# Interface chemistry of an antibody Fv designed against PriB

PriB is a bacterial protein that helps restart stalled DNA replication. The site addressed here comprised several β-strands, a short helical segment and the C-terminal tail.

Target sequence: MTNRLELSGIICRTPLRKVSPSGIPHCQFVLEHRSVQEEAGFHRQAWCQMPVIISGHENQAITHSITVGSAVTVRGFISCHKAKNGLSKMVLHAEQIELIDSGD

Starting Fv: VH: QVQLVQSGAEVKKPGASVKVSCKASGYFNDVVIFHWVRQAPGQGLEWMGRIIFQFGLTKYAPRLQDRVTMTRDTSTSTVYMELSSLRSEDTAVYYCARKEYINGISYWYWGQGTTVTVSS VL: DVVMTQSPLSLPVTLGQPASISCKSSQSLLSGRGITVLNWFQQRPGQSPRRLIYEVSKRDSGVPDRFSGSGSGTDFTLKISRVEAEDVGVYYCMQQSKLRATFGQGTRLEIK

Predicted complex (target, then binder):
């Protein structure tokens, strides 16, 4: 079953790093996307703020290269999580992050 | 077929300002970064700054920070570089360059250059 | 700011022979914080520059395989395995690994 998303943008919230109880490191941030897309013969402004999480020891090197203002492309899959307020939030689980501009 | 078309040559007096435009063909589906680079006669390339097109976010070379302003018009896919308080040492060819990633491949395109001559 | 220093500044080469251009940065471009964004540009006489190499070693589209880039940290190299007449021009390195991009001063390649 296919679940692949590629999204580029600017990191708009400071990346938060934490370690789960099982010892797996995670890095969370928010990716702000802005573009013009063609839809049904028209040009549409597209905008979103996508929560991103990147997990695992093998994925942590890139997380030290990103900060607020970094331009990146994220590739991975999406999944919903219940937030503490009970509403579902969509999260992009990053498998790859490609740095476009460091912003630092 | 990406095209970057810059505005025409300009002659300016010291103390004036110049605003160079760089129009890109089409619309941008992804993050696009425009750089401005100048080259004085017989000299090397000097990076002036960049603007992230979709966000209007700028960074400038420290030497030029007090005199350079970069802007964009999303409706026309155009970027602008304005340099104020011109001096004879600002005589150069001014290039815009477009950087983007498409399907994991980096692309870099240069405009044709705009000659700016500052003379008294 | 990161200073990029190229050597040699003038490079006369016999047609068909290899050429090598060095680019050194005043600060390491290799860190646990990032990908090394080090580019090489060629400017033929009277023309706009053209990108040859990005991310240290990746060739741009349409660039012949006789061009190669290598290096890490502070030391980077552009190599041309066999120089052709069309390779005459000035070659620039440029780093984008730090906030503000900087160019090397250029290396003029000439056929002797």
């Amino acid at each position: 079953m296919t679940n692949r998303l590629e999204l580029s943008g600017i990191i708009c919230r400071t990346p938060l790093r934490k370690v789960s109880p099982s010892g797996i490191p995670h890095c969370q941030f928010v990716l702000e996307h802005r573009s013009v897309q063609e839809e049904a013969g028209f040009h549409r402004q597209a905008w979103c703020q996508m929560p991103v999480i990147i997990s695992g020891h093998e994925n942590q090197a890139i997380t030290h290269s990103i900060t607020v203002g970094s331009a990146v492309t994220v590739r991975g899959f999406i999944s919903c999580h219940k937030a503490k307020n009970g509403l579902s939030k969509m999260v992009l689980h990053a498998e790859q992050i490609e740095l476009i501009d460091s912003g630092d | 077929q990406v095209q970057l078309v810059q505005s025409g040559a300009e002659v300016k007096k010291p103390g004036a300002s110049v605003k160079v435009s760089c129009k890109a063909s089409g619309y941008f589906n992804d993050v696009v970064i425009f750089h401005w680079v100048r080259q004085a006669p017989g000299q090397g390339l000097e990076w002036m700054g960049r603007i992230i097109f979709q966000f209007g976010l700028t960074k400038y070379a420290p030497r030029l920070q007090d005199r350079v302003t970069m802007t964009r018009d999303t409706s026309t896919s155009t970027v602008y570089m304005e340099l104020s308080s011109l001096r004879s040492e600002d005589t150069a060819v001014y290039y815009c360059a477009r950087k983007e990633y498409i399907n994991g491949i980096s692309y870099w395109y240069w405009g044709q250059g705009t000659t700016v001559t500052v003379s008294s | 700011d990161v200073v990029m220093t190229q050597s040699p500044l003038s490079l006369p080469v016999t047609l068909g022979q290899p050429a090598s251009i060095s680019c050194k940065s005043s600060q390491s471009l290799l860190s646990g914080r990032g990908i090394t964004v080090l580019n090489w540009f060629q400017q033929r006489p009277g023309q706009s520059p053209r990108r040859l190499i990005y991310e240290v070693s990746k060739r741009d589209s349409g660039v012949p395989d006789r061009f190669s880039g290598s290096g890490s940290g502070t030391d980077f190299t552009l190599k041309i395995s066999r120089v052709e007449a069309e390779d005459v021009g000035v070659y620039y390195c440029m780093q984008q690994s730090k906030l503000r991009a900087t160019f090397g001063q250029g290396t003029r390649l000439e056929i002797k």

All structures and effects on binding were computed rather than measured, and are best read as plausible estimates. Binder residues carry the prefix H: (heavy chain) or L: (light chain), while PriB residues carry none. Numbering runs sequentially along each chain. Each trial edited the best design so far, termed the reference, and was compared with it.

## Trial 1. H:F28I and H:I52L

Together, H:F28I and H:I52L were predicted to destabilize the complex. In the reference, H:Phe28 in CDR-H1 formed a backbone-to-backbone hydrogen bond with Val36, and H:Ile52 in CDR-H2 lay against Ile10. The variant could not be placed reliably, and neither edit could be singled out as the cause.

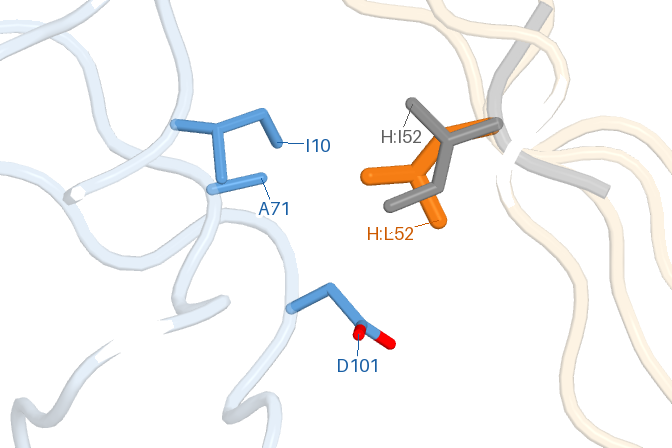
The H:I52L edit is shown with the old side chain in gray, the new one in orange, and PriB Ile10, Ala71 and Asp101 in blue. In every panel, a dashed line is a polar contact in that particular model; the text goes by what most predictions agree on, which may be fewer bonds.

## Trial 2. H:N29Y

H:N29Y in CDR-H1 left predicted stability about the same and was not kept. The asparagine had hydrogen-bonded to Gln37, whereas tyrosine only grazed Ser35, Val36, Gln37 and His43. A new hydrogen bond from H:Lys59 to the Gly103 backbone may have offset the loss.

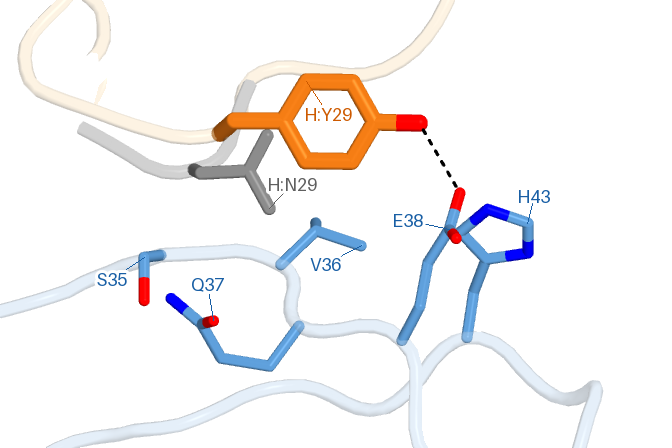
H:N29Y is shown beside Ser35, Val36, Gln37 and His43.

## Trial 3. H:N103D and L:R33Q

Pairing H:N103D with L:R33Q was predicted to destabilize the complex. H:Asn103 in CDR-H3 had brushed Arg75, and L:Arg33 in CDR-L1 had rested against His64. Both edits made the binder's charge more negative, but without a dependable model of the variant the result remained unexplained.

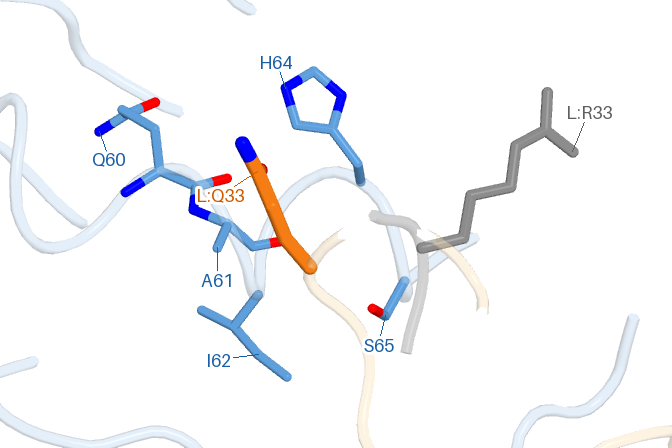
L:R33Q is overlaid on the reference pose near Ala61, His64 and Ser65.

## Trial 4. H:F55R

H:F55R in CDR-H2 destabilized the predicted complex. The phenylalanine had covered Ile10, Glu32 and Arg34 on the target's strands, and no reliable binding mode emerged without it. Arginine could in principle pair with Glu32, but it probably fitted this surface less well than the ring and brought a like charge near Arg34.

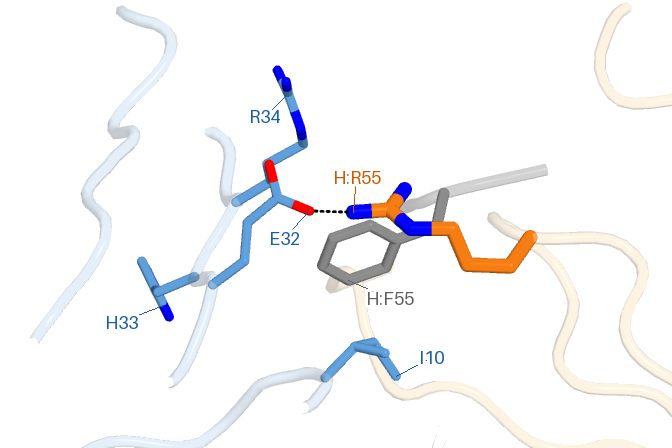
H:F55R is shown with Ile10, Glu32, His33 and Arg34.

## Trial 5. L:L99A

L:L99A in CDR-L3 was predicted to stabilize the complex greatly, and the variant became the reference. Leucine had contacted Gly103 and Asp104 in the tail. Alanine kept those contacts and formed a backbone hydrogen bond to Ser102, as did L:Ser97. The smaller side chain probably let the loop's main chain approach the tail more closely.

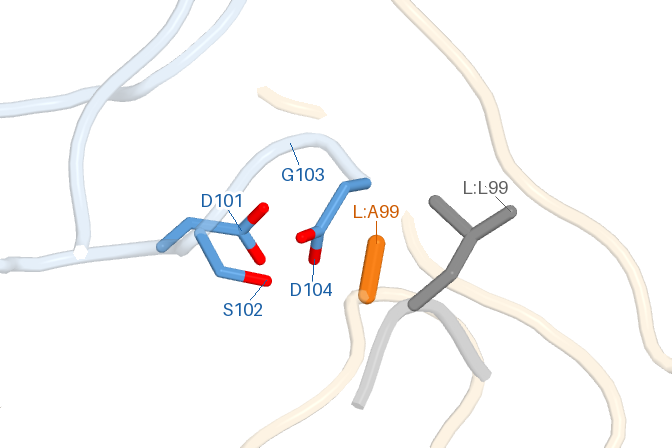
L:L99A is shown beside the tail from Asp101 to Asp104.

## Trial 6. H:F55M

Strong destabilization was predicted for H:F55M. In the current reference, the phenylalanine lay across Gly9, Ile10, Glu32, His33 and Arg34, while the methionine variant had no trustworthy placement. Methionine is hydrophobic but flexible, which suggested that hydrophobicity alone could not replace a broad, rigid ring.

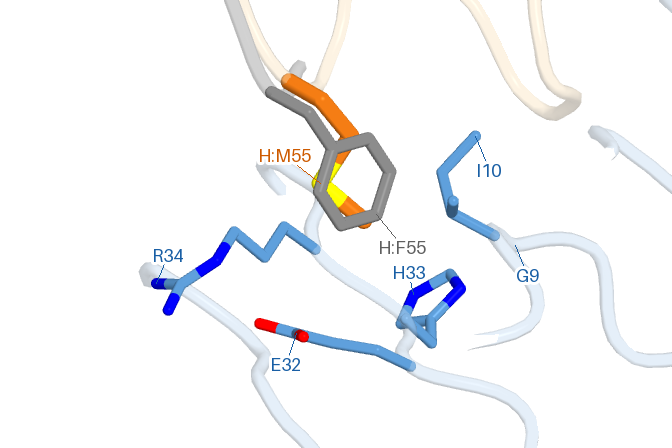
H:F55M is shown with Gly9, Ile10, Glu32, His33 and Arg34.

## Trial 7. H:F55I

H:F55I was predicted to destabilize the complex severely. No credible bound arrangement replaced the ring's contacts with the strands. Isoleucine is shorter and β-branched, and the results for all three replacements were consistent with a patch suited to a flat aromatic face.

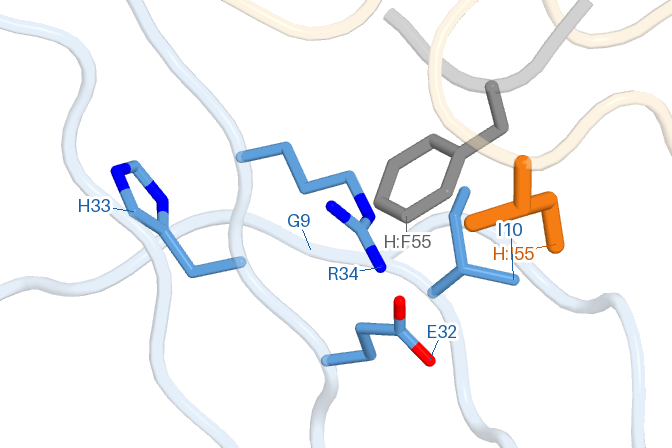
H:F55I is shown against Gly9, Ile10, Glu32, His33 and Arg34.

## Trial 8. L:S31R and L:S97L

The combination of L:S31R and L:S97L was predicted to stabilize the complex, and both edits were carried forward. In CDR-L1, the backbone hydrogen bond from L:Ser31 to Ser65 gave way to glancing contacts of arginine with Ser65, Ser102 and Asp104. In CDR-L3, L:Leu97 retained the backbone bond to Ser102, and neighbouring L:Lys98 gained contact with Asp104. Added positive charge near the acidic tail or a better-seated loop could have helped, but the edits were not separated.

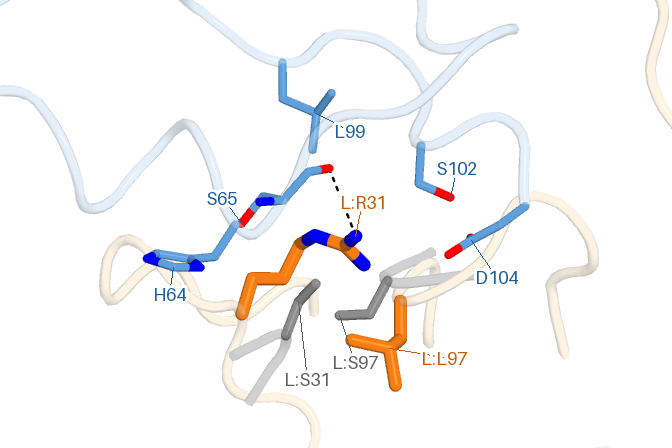
L:S31R and L:S97L are shown with PriB His64, Ser65, Leu99, Ser102 and Asp104.

## Trial 9. H:F28L

Predicted stability was essentially unchanged by H:F28L, so the reference stood. The phenylalanine by now only skimmed Ser35 and Val36, and leucine made no consistent contact. H:Asn29 gained a hydrogen bond to the Val36 backbone while H:Tyr27 lost contact with His43, suggesting an even trade within CDR-H1.

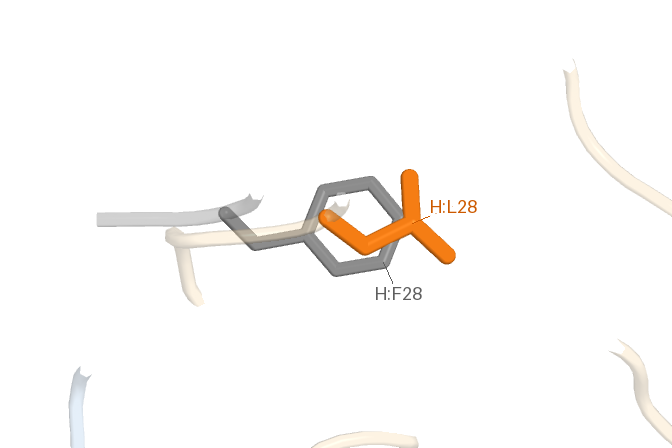
H:F28L is shown with no PriB residue near enough to be drawn.

## Trial 10. H:V31H

H:V31H in CDR-H1 neither stabilized nor destabilized the modelled complex appreciably, and it was not retained. Valine had sat against Ser8, Gly9 and Ile100. Histidine contacted Gly9, Ala71, Val72 and Ile100 and hydrogen-bonded to the backbones of Gly9 and Val72. These bonds may only have repaid the cost of removing a polar ring from water.

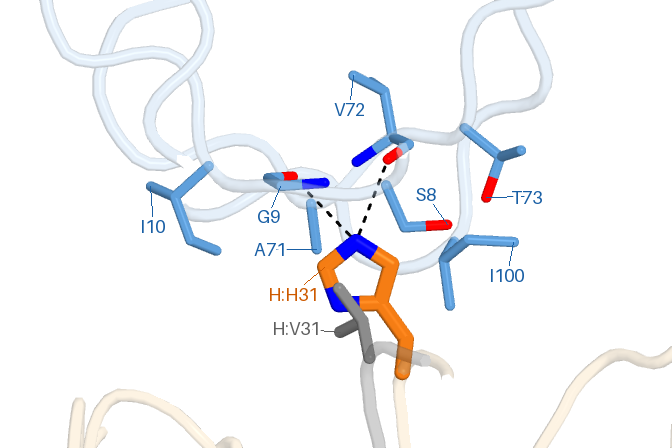
H:V31H is shown among Ser8, Gly9, Ala71, Val72 and Ile100.

## Trial 11. H:Y101R and L:A99G

Introducing H:Y101R with L:A99G was predicted to destabilize the complex greatly. H:Tyr101 in CDR-H3 had leaned on Ile100, while L:Ala99 had touched Gly103 and bonded through its backbone to Ser102. The variant's position on PriB was uncertain. Lost aromatic packing, a more flexible CDR-L3, or both could have been responsible.

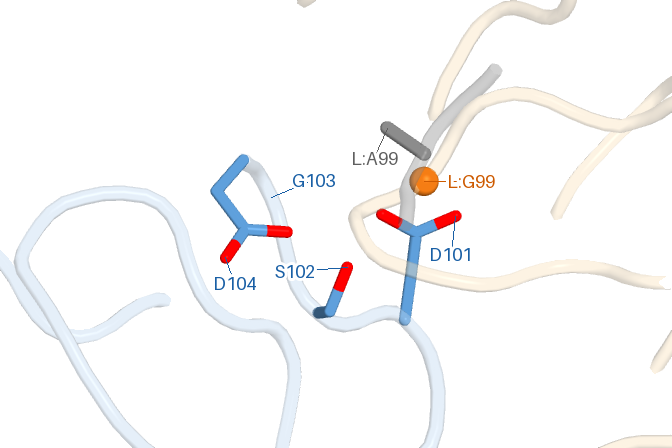
L:A99G is superimposed on the reference pose beside Asp101 to Asp104.

## Trial 12. H:N103K

H:N103K was predicted to be about neutral, and asparagine stayed. It had made only marginal contact with Glu6 and Arg75, and lysine found no lasting partner, so there was apparently little to lose or gain.

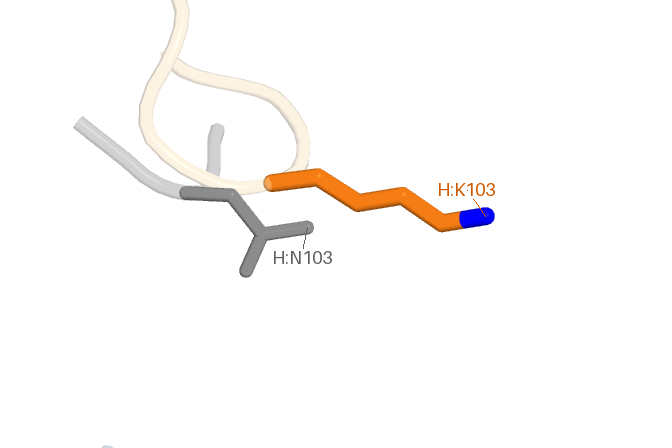
H:N103K is shown with the old binder laid onto the new pose and no PriB residue within drawing range.

## Trial 13. H:I52T

With H:I52T, the modelled complex was destabilized. Isoleucine had packed against Ile10, which threonine scarcely reached. Since both side chains are β-branched, the loss probably reflected reduced size and hydrophobicity opposite a nonpolar target residue.

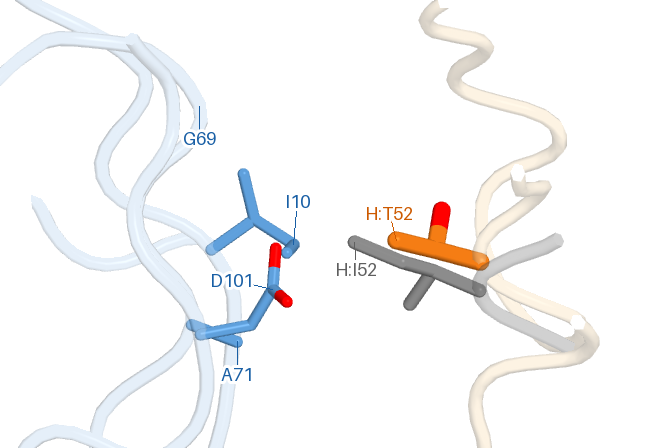
H:I52T is shown with Ile10, Gly69, Ala71 and Asp101.

## Trial 14. L:R31T

L:R31T made no clear difference to predicted stability and was not adopted. Arginine's light contacts with Ser65, Ser102 and Asp104 disappeared, and L:Arg33 lost contact with Ala61. The arginine at this position therefore seemed dispensable in this reference.

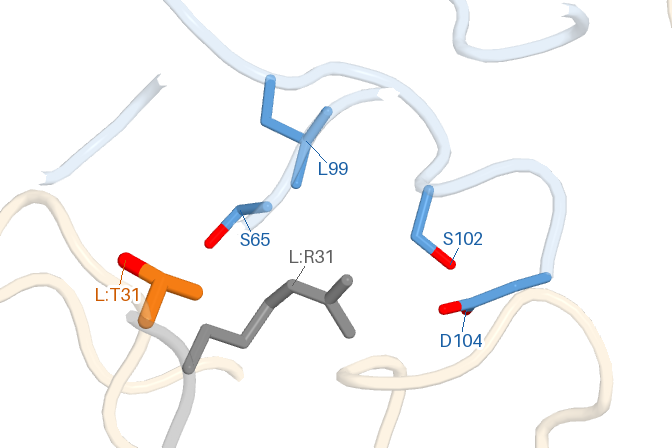
L:R31T is shown near PriB Ser65, Leu99, Ser102 and Asp104.

## Trial 15. H:K99Y

H:K99Y in CDR-H3 was predicted to stabilize the complex strongly and entered the reference. Tyrosine preserved the lysine's hydrogen bond to the Ile100 backbone and added packing against that residue. Elsewhere, H:Asn103 gained hydrogen bonds to Arg75 and, through its own backbone, to Glu98, while L:Arg31 bonded to the backbone of PriB Leu99. Both H:Asp30 and H:Val31 lost contact with Ser8. By offering a donor and a nonpolar ring together, tyrosine may have seated CDR-H3 more closely along the last strand.

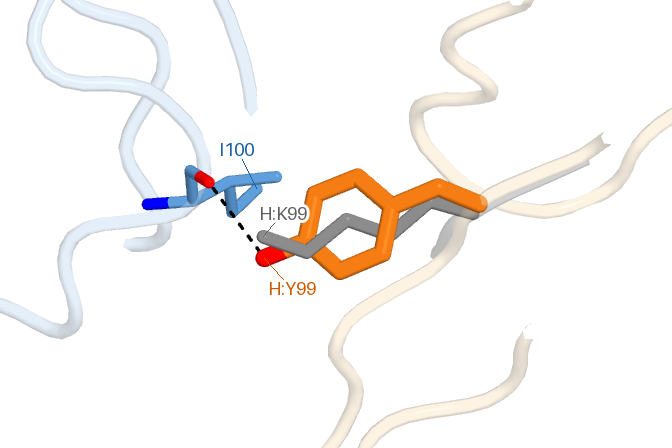
H:K99Y is shown beside Ile100.

## Trial 16. H:R50K and H:I102K

Jointly, H:R50K and H:I102K left the computed stability much as it was, and neither was kept. H:Lys50 in CDR-H2 maintained the arginine's salt bridge with Asp101. In CDR-H3, a faint contact between H:Ile102 and Glu98 was replaced by a salt bridge to Glu6, and H:Asp30 regained its bond to Ser8. These gains may have been cancelled by the loss of hydrogen bonds from L:Arg31 to PriB Leu99 and from L:Leu97 and L:Ala99 to Ser102.

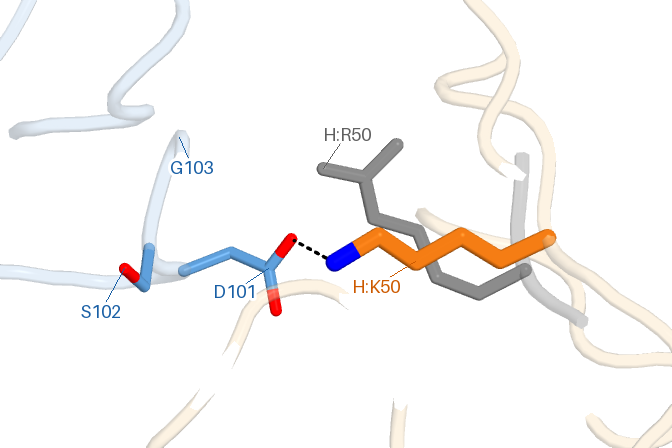
H:R50K is shown with Asp101, Ser102 and Gly103.

## Trial 17. L:A99G

On its own, L:A99G was predicted to destabilize the complex. Glycine kept the backbone bond to Ser102 but lost contact with Gly103, and the bonds from L:Leu97 to Ser102 and from L:Arg31 to PriB Leu99 also disappeared. Alanine thus outranked both leucine and glycine, perhaps because a methyl group supplied packing and restrained the loop without crowding the tail.

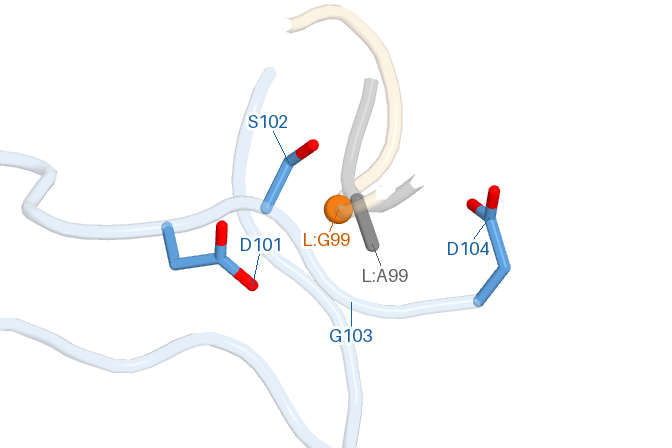
L:A99G is shown alongside Asp101, Ser102, Gly103 and Asp104.

## What the predictions favored

The best design carried L:L99A, L:S31R, L:S97L and H:K99Y. Its interface was modelled with confidence, and its complex was predicted to be far more stable than the starting one.

Final Fv: VH: QVQLVQSGAEVKKPGASVKVSCKASGYFNDVVIFHWVRQAPGQGLEWMGRIIFQFGLTKYAPRLQDRVTMTRDTSTSTVYMELSSLRSEDTAVYYCARYEYINGISYWYWGQGTTVTVSS VL: DVVMTQSPLSLPVTLGQPASISCKSSQSLLRGRGITVLNWFQQRPGQSPRRLIYEVSKRDSGVPDRFSGSGSGTDFTLKISRVEAEDVGVYYCMQQLKARATFGQGTRLEIK

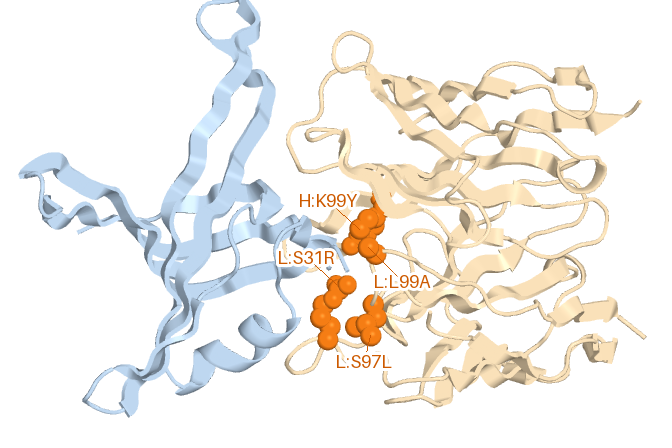
The final complex is shown with PriB in pale blue, the Fv in pale orange and side chains that differ from the start as orange spheres.

On PriB's strands, the predictions favored aromatic and nonpolar side chains: H:Phe55 across the patch around Ile10 and Arg34, H:Ile52 against Ile10, and H:Tyr99 both packing and hydrogen-bonding at Ile100. H:Tyr101 also covered Ile100, although it was never edited alone. A positive residue at H:50 paired with Asp101, but no uncharged alternative was tried.

At the tail, the predictions favored alanine at L:99, with the CDR-L3 backbone bonded to Ser102. Single edits at H:28, H:29, H:31, H:103 and L:31 changed little where tested, and new polar contacts did not by themselves ensure a predicted gain. The changes to avoid were removing the aromatic ring at H:55, placing a smaller polar residue at H:52, and giving L:99 either the bulk of leucine or no side chain at all.